# Minibinder variants against an Enterococcus ArsR family regulator

The target was an ArsR family transcriptional regulator from Enterococcus.

Target sequence: MIYWRSIMNVDGNIVSYMQDIFELLSCKTRLKIVLALNDRERSVNQLKSYLKISQSGISHQLAILRKHHLVSFRKNGRTRIYTLSDEHIEDMIRLLTIHAKE

Starting binder sequence: SDDDDEDTIEKIAKLVKLMAILAKIIAAYYKKKASEEEKDKLLKKFEELVKKASGEDKKKLDKLVELAAILIKYVEKIASS

Computed backbone of the complex, before any changes:
Amino acid sequence: MIYWRSIMNVDGNIVSYMQDIFELLSCKTRLKIVLALNDRERSVNQLKSYLKISQSGISHQLAILRKHHLVSFRKNGRTRIYTLSDEHIEDMIRLLTIHAKE
Amino acid sequence: SDDDDEDTIEKIAKLVKLMAILAKIIAAYYKKKASEEEKDKLLKKFEELVKKASGEDKKKLDKLVELAAILIKYVEKIASS
Repeated sequence: MIYWRSIMNVDGNIVSYMQDIFELLSCKTRLKIVLALNDRERSVNQLKSYLKISQSGISHQLAILRKHHLVSFRKNGRTRIYTLSDEHIEDMIRLLTIHAKE
Repeated sequence: SDDDDEDTIEKIAKLVKLMAILAKIIAAYYKKKASEEEKDKLLKKFEELVKKASGEDKKKLDKLVELAAILIKYVEKIASS
């Protein structure tokens, strides 16, 4: 109930970043990538195969997502294995999915 | 199936677009050179709308606030690191 006052009292820089994140996720391709990574960690090749999007398209969107701290990767040899950046992003995606099905 | 996944994705995309609109409204209030009196008046009006909301309207507002609260915690974590 008081969450709204907390949101309205948030620093303007934080609010501007929130706007950027939601606008980023309003792109269907980026949303599909984030949903696929919420299911499991994946390489660019695995995302390409799963989503049937070009490798350059996947890499471009991952770079944008990483710049805004939505995804991260670890190296396994020459391969980058991508995940969502932390549990708060995972929680947000889970709640979005639950509420979409209501 | 692929059809069910695409339908779910479309519903999530609609929620994300609503959250983007909400974030724009919040950002506009912080950028506007409104007096503190005007800002307090708008916040009180929004609180009254939340208190008066019932049924589906209240559910939608509560869901949007819950999602925004999670995102705020995430942004605060990044800013503190």

All structures and binding outcomes described here were computed, not measured.

## 1. V16A

The V16A edit boosted predicted affinity for the target. In binder helix 1, V16 had packed against target F22, L25, S26 and L96, and alanine kept all but L96. Nearby, binder A13 and K17 reached target S26, and K17 formed a salt bridge with target E23. The smaller side chain may have let the helix sit closer. This variant became the running best.

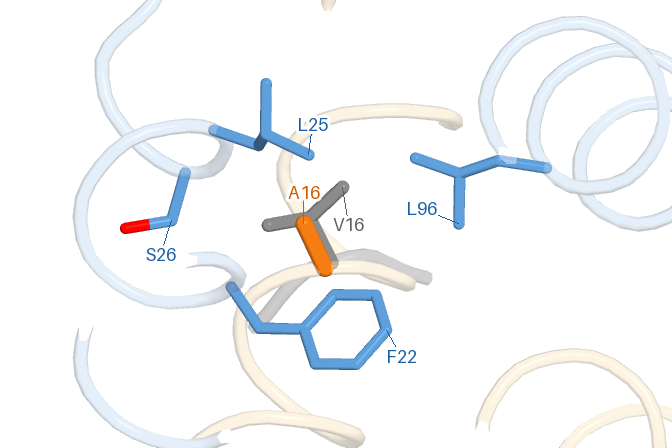
V16A beside target F22, L25, S26 and L96, with the old side chain in gray, the new one in orange and target residues in blue. In every panel, a dashed line is a polar contact in that particular model; the text goes by what most predictions agree on, which may be fewer bonds.

## 2. A16G/Y30L

Of the running best and the A16G/Y30L variant, the running best was by far the better predicted binder. The variant could not be placed confidently, so its contacts were unknown. In helix 1, glycine removed the methyl group facing target F22, L25 and S26, and leucine removed the hydroxyl that had hydrogen-bonded to the backbone of target M8 and V10. Glycine also tends to destabilize helices, but neither edit could be blamed alone. Both were dropped.

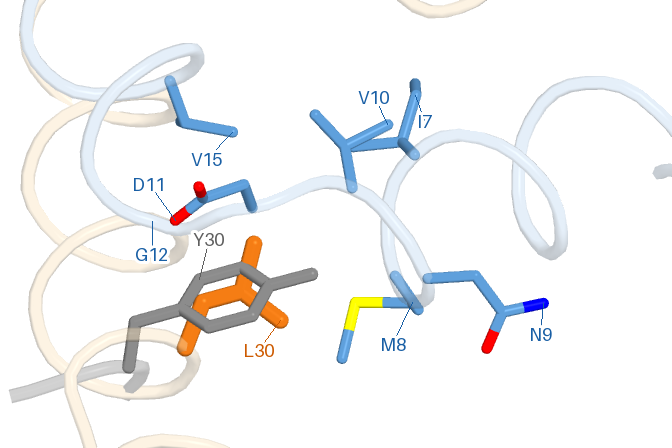
Y30L with target residues I7 through G12 and V15.

## 3. A13G/K24W

With A13G/K24W, the binder was expected to bind far less tightly, and no reliable complex emerged. In helix 1, A13 had rested on target S26 and K24 on target Q19. Glycine may have loosened the helix, or tryptophan may have been too bulky beside the glutamine. Neither edit was kept.

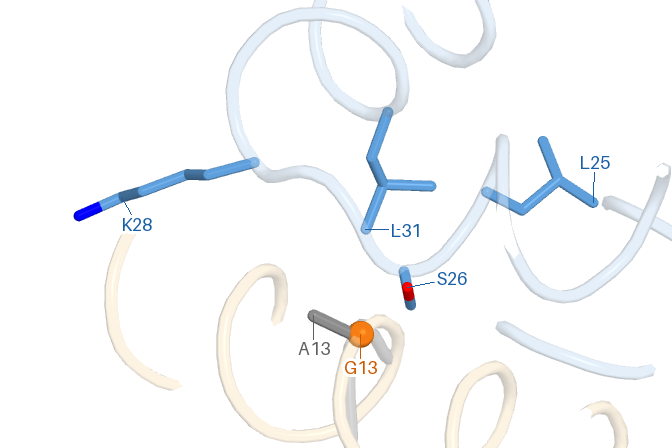
A13G with target L25, S26, K28 and L31.

## 4. A13W/A20P

Predicted binding deteriorated with A13W/A20P. W13 kept the contact with target S26, hydrogen-bonded to its backbone and extended to target K28 and L31. P20 met target F22 and E23, as alanine had. However, binder L15 lost target L96 and binder A16 lost target S26. A bulky ring may have displaced helix 1, or proline, which cannot donate a backbone hydrogen bond, may have distorted it. The pair was discarded.

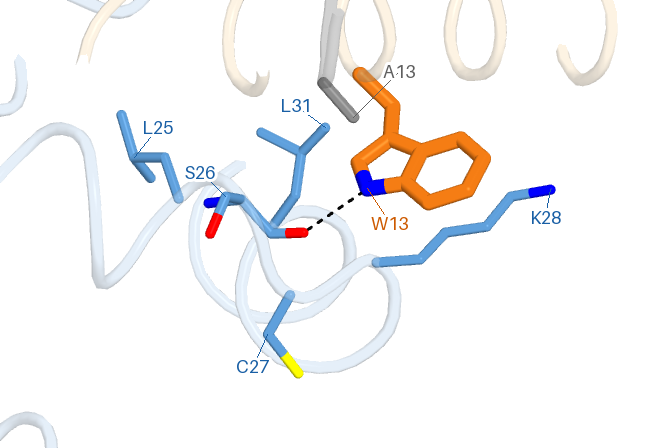
A13W with target L25, S26, C27, K28 and L31.

## 5. L15A/E76D

The modelled affinity of the L15A/E76D variant was about the same as that of the running best. Shortening L15 in helix 1 gave up target L96 and A100 but retained H99. In helix 3, E76 had no consistent partner, and aspartate only grazed target V10. The binder shifted, bringing its A16 onto target L96 and its I72 onto target Y3 and S6, which may have offset the losses. The running best was unchanged.

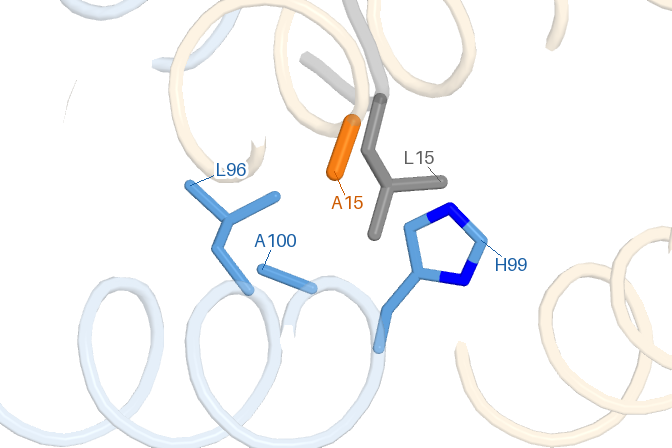
L15A with target L96, H99 and A100.

## 6. A13L/I26V

The A13L/I26V edits compromised predicted affinity. L13 reached beyond target S26 to C27, K28 and L31, while V26, also in helix 1, retained target M8 and V15. Binder A16 lost target S26, and binder K17 traded its salt bridge to target E23 for a backbone hydrogen bond with S26. As in variant 4, a larger residue 13 coincided with A16 leaving S26, suggesting limited room, although position 13 was never changed alone. Neither edit was retained.

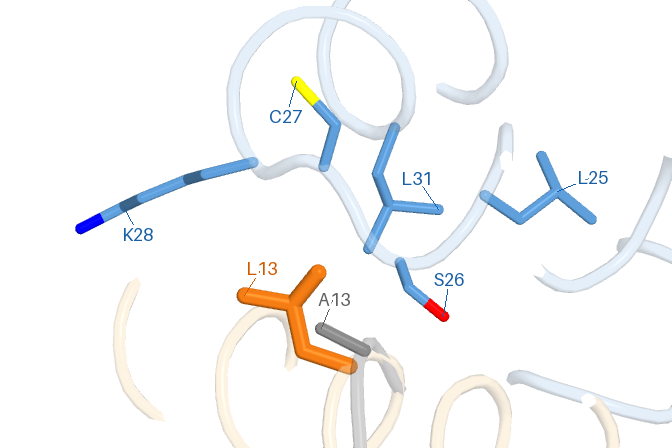
A13L with target L25, S26, C27, K28 and L31.

## 7. A69K

Between the running best and the A69K variant, the prediction favored the variant. A69, in helix 3, had made no lasting contact, whereas lysine packed against target Y3, plausibly by laying its long aliphatic stem along the ring. Binder Y74 gained target D91 and M92, and binder V75 gained target M18, while binder K63 lost packing against target H99 and E102. The benefit may therefore have come partly from these rearrangements. A69K was carried forward.

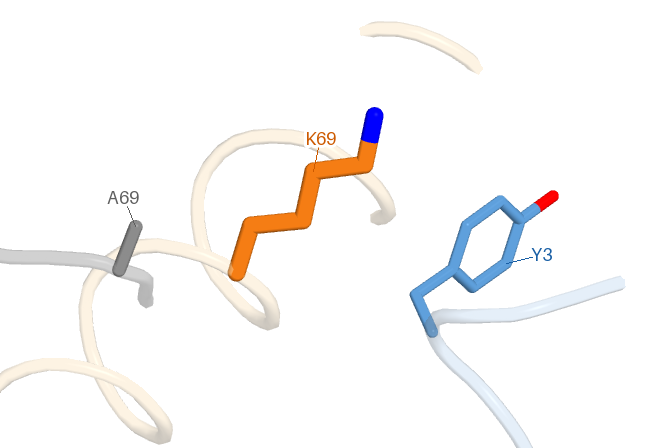
A69K beside target Y3, with the old binder laid onto the new pose.

## 8. Y30L/A79L

With Y30L/A79L, the binder was expected to bind more tightly. L30 gave up tyrosine's backbone hydrogen bond to target V10 and packed against target M8, G12 and V15, a largely nonpolar surface suited to leucine. Near the end of helix 3, L79 packed against target I14, which alanine had only brushed. Binder K58 and L61 also reached target Y3. Both edits joined the running best, though their contributions could not be separated. The tolerance of L30 here pointed to A16G as the likelier problem in variant 2, albeit in a slightly different background.

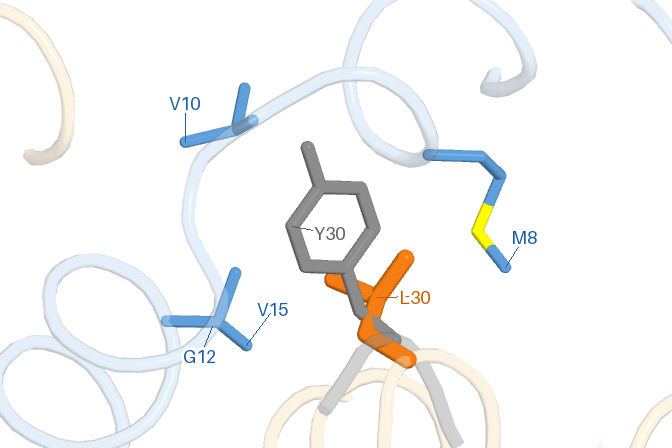
Y30L with target M8, V10, G12 and V15.

## 9. T8W/K11T

Predicted binding deteriorated sharply with T8W/K11T. Early in helix 1, W8 added target L35 and T97 to the existing contact with K101, and T11 still met target A100. Elsewhere, binder E10, I26 and L61 lost packing against target K28, M8 and Y3, respectively. The large ring may have disturbed the fit, or threonine may have supported the helix less well than lysine, but the contacts did not explain so large a decline. Both edits were dropped.

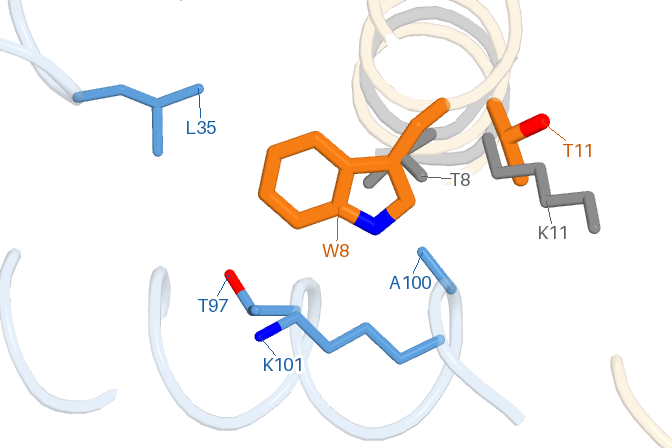
T8W/K11T with target L35, T97, A100 and K101.

## 10. A20H/L79E

The A20H/L79E variant had a far lower modelled affinity than the running best and no dependable placement on the target. In helix 1, A20 had fitted against target F22 and E23, where histidine may have lacked room. In helix 3, glutamate replaced the leucine that had covered target I14, an unfavorable exchange of a hydrophobic partner for a charge. Either edit could have been responsible, and neither was kept.

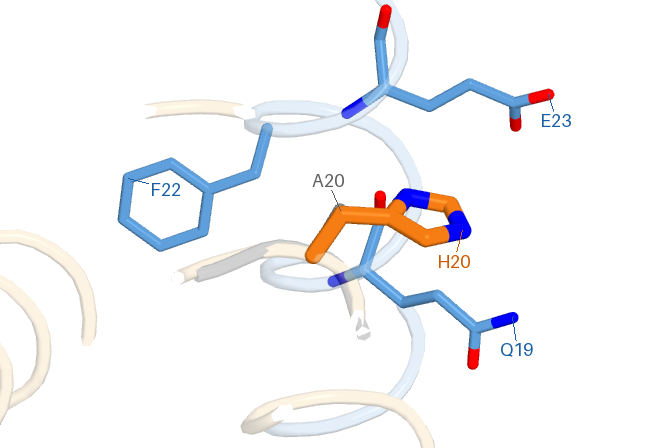
A20H with target Q19, F22 and E23.

## 11. I9L/A23S

The I9L/A23S edits raised predicted affinity. Both lay in helix 1. L9 retained target K28 and K32 and added L31, perhaps because leucine branches farther from the backbone than isoleucine. S23 packed against target Q19, as alanine had. The gain came despite the loss of the salt bridge between binder E6 and target K32, and could not be assigned to either edit alone. This variant became the running best.

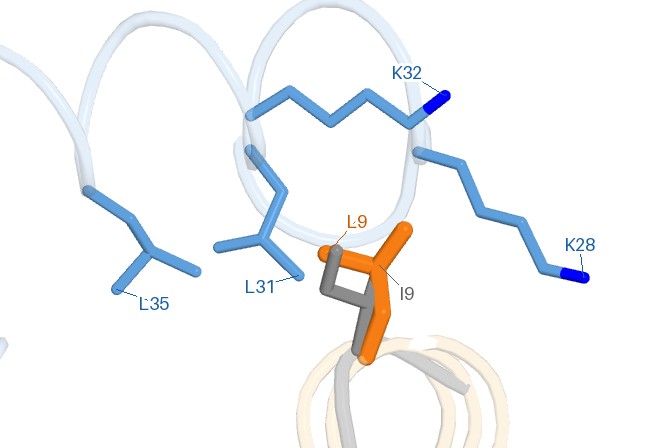
I9L with target K28, L31, K32 and L35.

## 12. L9M/L67K

Compared with the L9M/L67K variant, the running best was predicted to be much the stronger binder. M9 kept leucine's contacts and added target L35. In helix 3, L67 had packed against target L95, L96 and H99, whereas lysine left both leucines and only skimmed H99 and E102. Binder L22 and I26 also lost target W4. Placing a charge at a hydrophobic patch was the more plausible cause, although it was not tested separately. The pair was discarded.

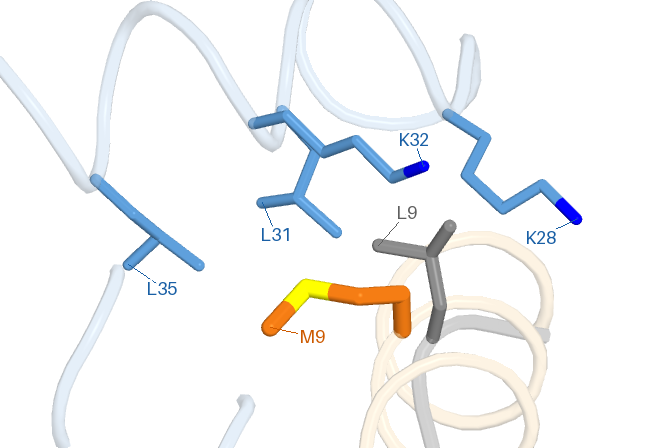
L9M with target K28, L31, K32 and L35.

## 13. D3N

With D3N, the binder was expected to bind about as tightly as before. Neither residue, at the start of helix 1, made a stable contact with the target, so removing the charge apparently mattered little. The edit was not adopted.

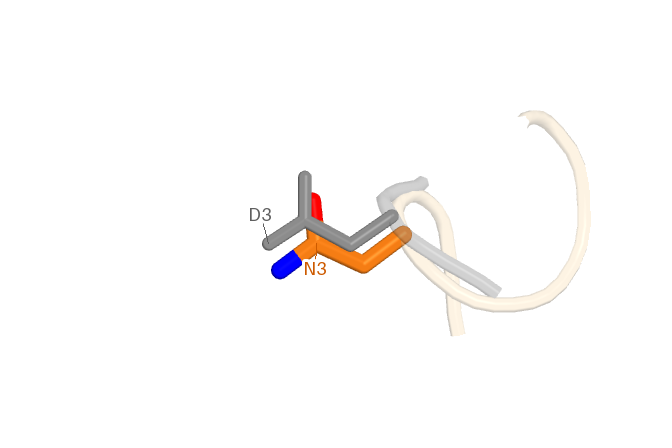
D3N, with no target residue close enough to be drawn.

## 14. Y74E

Predicted binding weakened with Y74E. In helix 3, Y74 had packed against target H69, D86, H88 and I89, and hydrogen-bonded to target S85 and the H69 backbone. Glutamate instead hydrogen-bonded to H88, touched target M92 and lay near the like charge of target D91. Farther away, binder L30 lost target M8 and G12. The site appeared to favor a ring with a polar tip over a shorter acid, and tyrosine was retained.

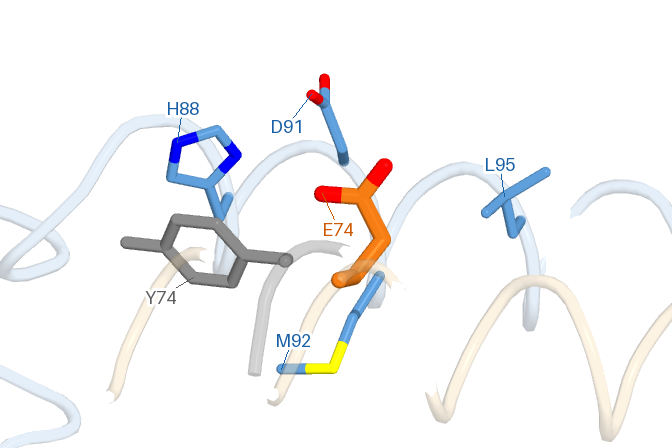
Y74E with target H88, D91, M92 and L95, with the old binder laid onto the new pose.

## 15. K17H/K63S

The modelled affinity of the K17H/K63S variant roughly matched that of the running best. In helix 1, H17 lost the salt bridge to target E23 and kept only marginal contact with target S26. In helix 3, S63 replaced the salt bridge to target E102 with hydrogen bonds to H99 and E102. Either those salt bridges contributed little or the new bonds compensated. The running best stood.

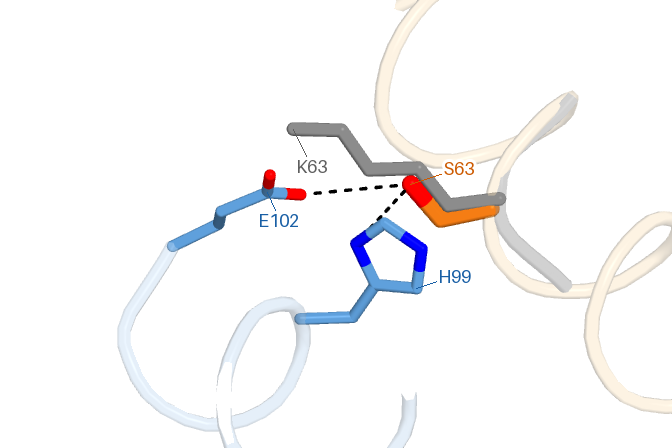
K63S with target H99 and E102.

## 16. K31L/K39F

The K31L/K39F edits increased predicted affinity. Neither lysine had engaged the target consistently. L31, in helix 1, packed against target G12, and F39, in helix 2, against target M1 and M8, whose flexible side chains suit an aromatic partner. Binder L43 gained target W4, although binder I26 lost it. Together, the edits probably extended hydrophobic coverage of the target's N-terminal region. Both were kept.

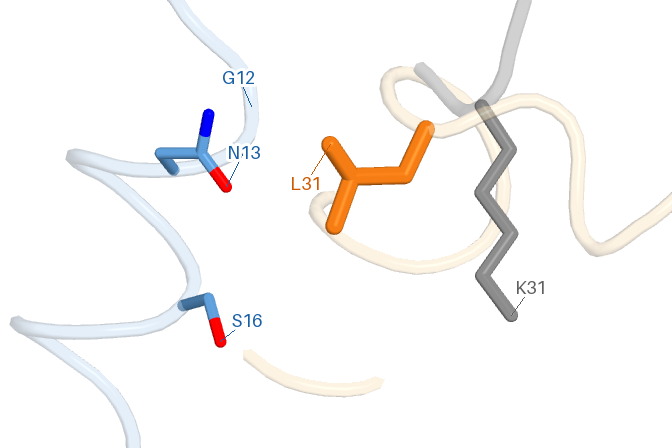
K31L with target G12, N13 and S16.

## Final design and target preferences

Variant 16 was the overall best. It combined I9L, V16A, A23S, Y30L, K31L, K39F, A69K and A79L, had a confidently modelled interface and was predicted to bind far better than the starting design.

Final binder sequence: SDDDDEDTLEKIAKLAKLMAILSKIIAAYLLKKASEEEFDKLLKKFEELVKKASGEDKKKLDKLVELAKILIKYVEKILSS

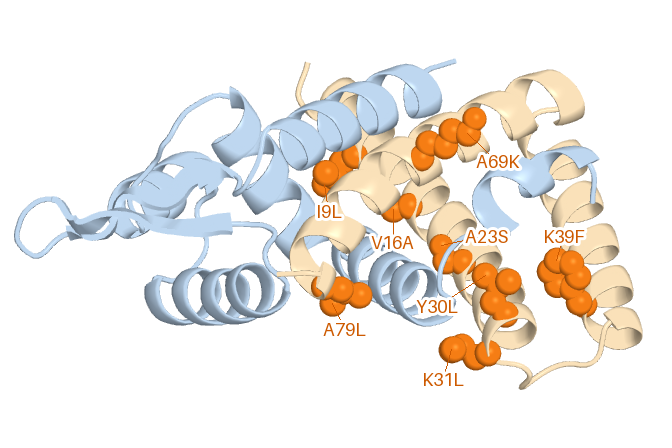
The final complex, with the target in pale blue, the binder in pale orange and side chains that differ from the start as orange spheres.

The predictions favored a mainly hydrophobic interface carried by binder helices 1 and 3. Along helix 1, they favored alanine at 13, 16 and 20, facing the target's F22 to S26 stretch, and leucine at 9, beside target L31. Binder positions 30, 31 and 39 suited hydrophobic residues covering target M1, M8 and G12. In helix 3, the preferred residues were leucine at 67 against target L95 and L96, tyrosine at 74 between target H69 and I89, and leucine at 79 against target I14. Lysine at 69 was also favored, though its contact with target Y3 was not evident in the final model. Binder I12, I70, L71 and I72 supplied further nonpolar packing but were never varied.

The predictions disfavored glycine or proline within helix 1, bulky residues at binder positions 8, 13 and 20, and charges at 67, 74 and 79. Of these, only Y74E was tested alone, so the rest remained inferences from paired edits. Additional contacts did not reliably improve predicted binding, and several declines coincided with a larger side chain gaining partners while other residues lost theirs.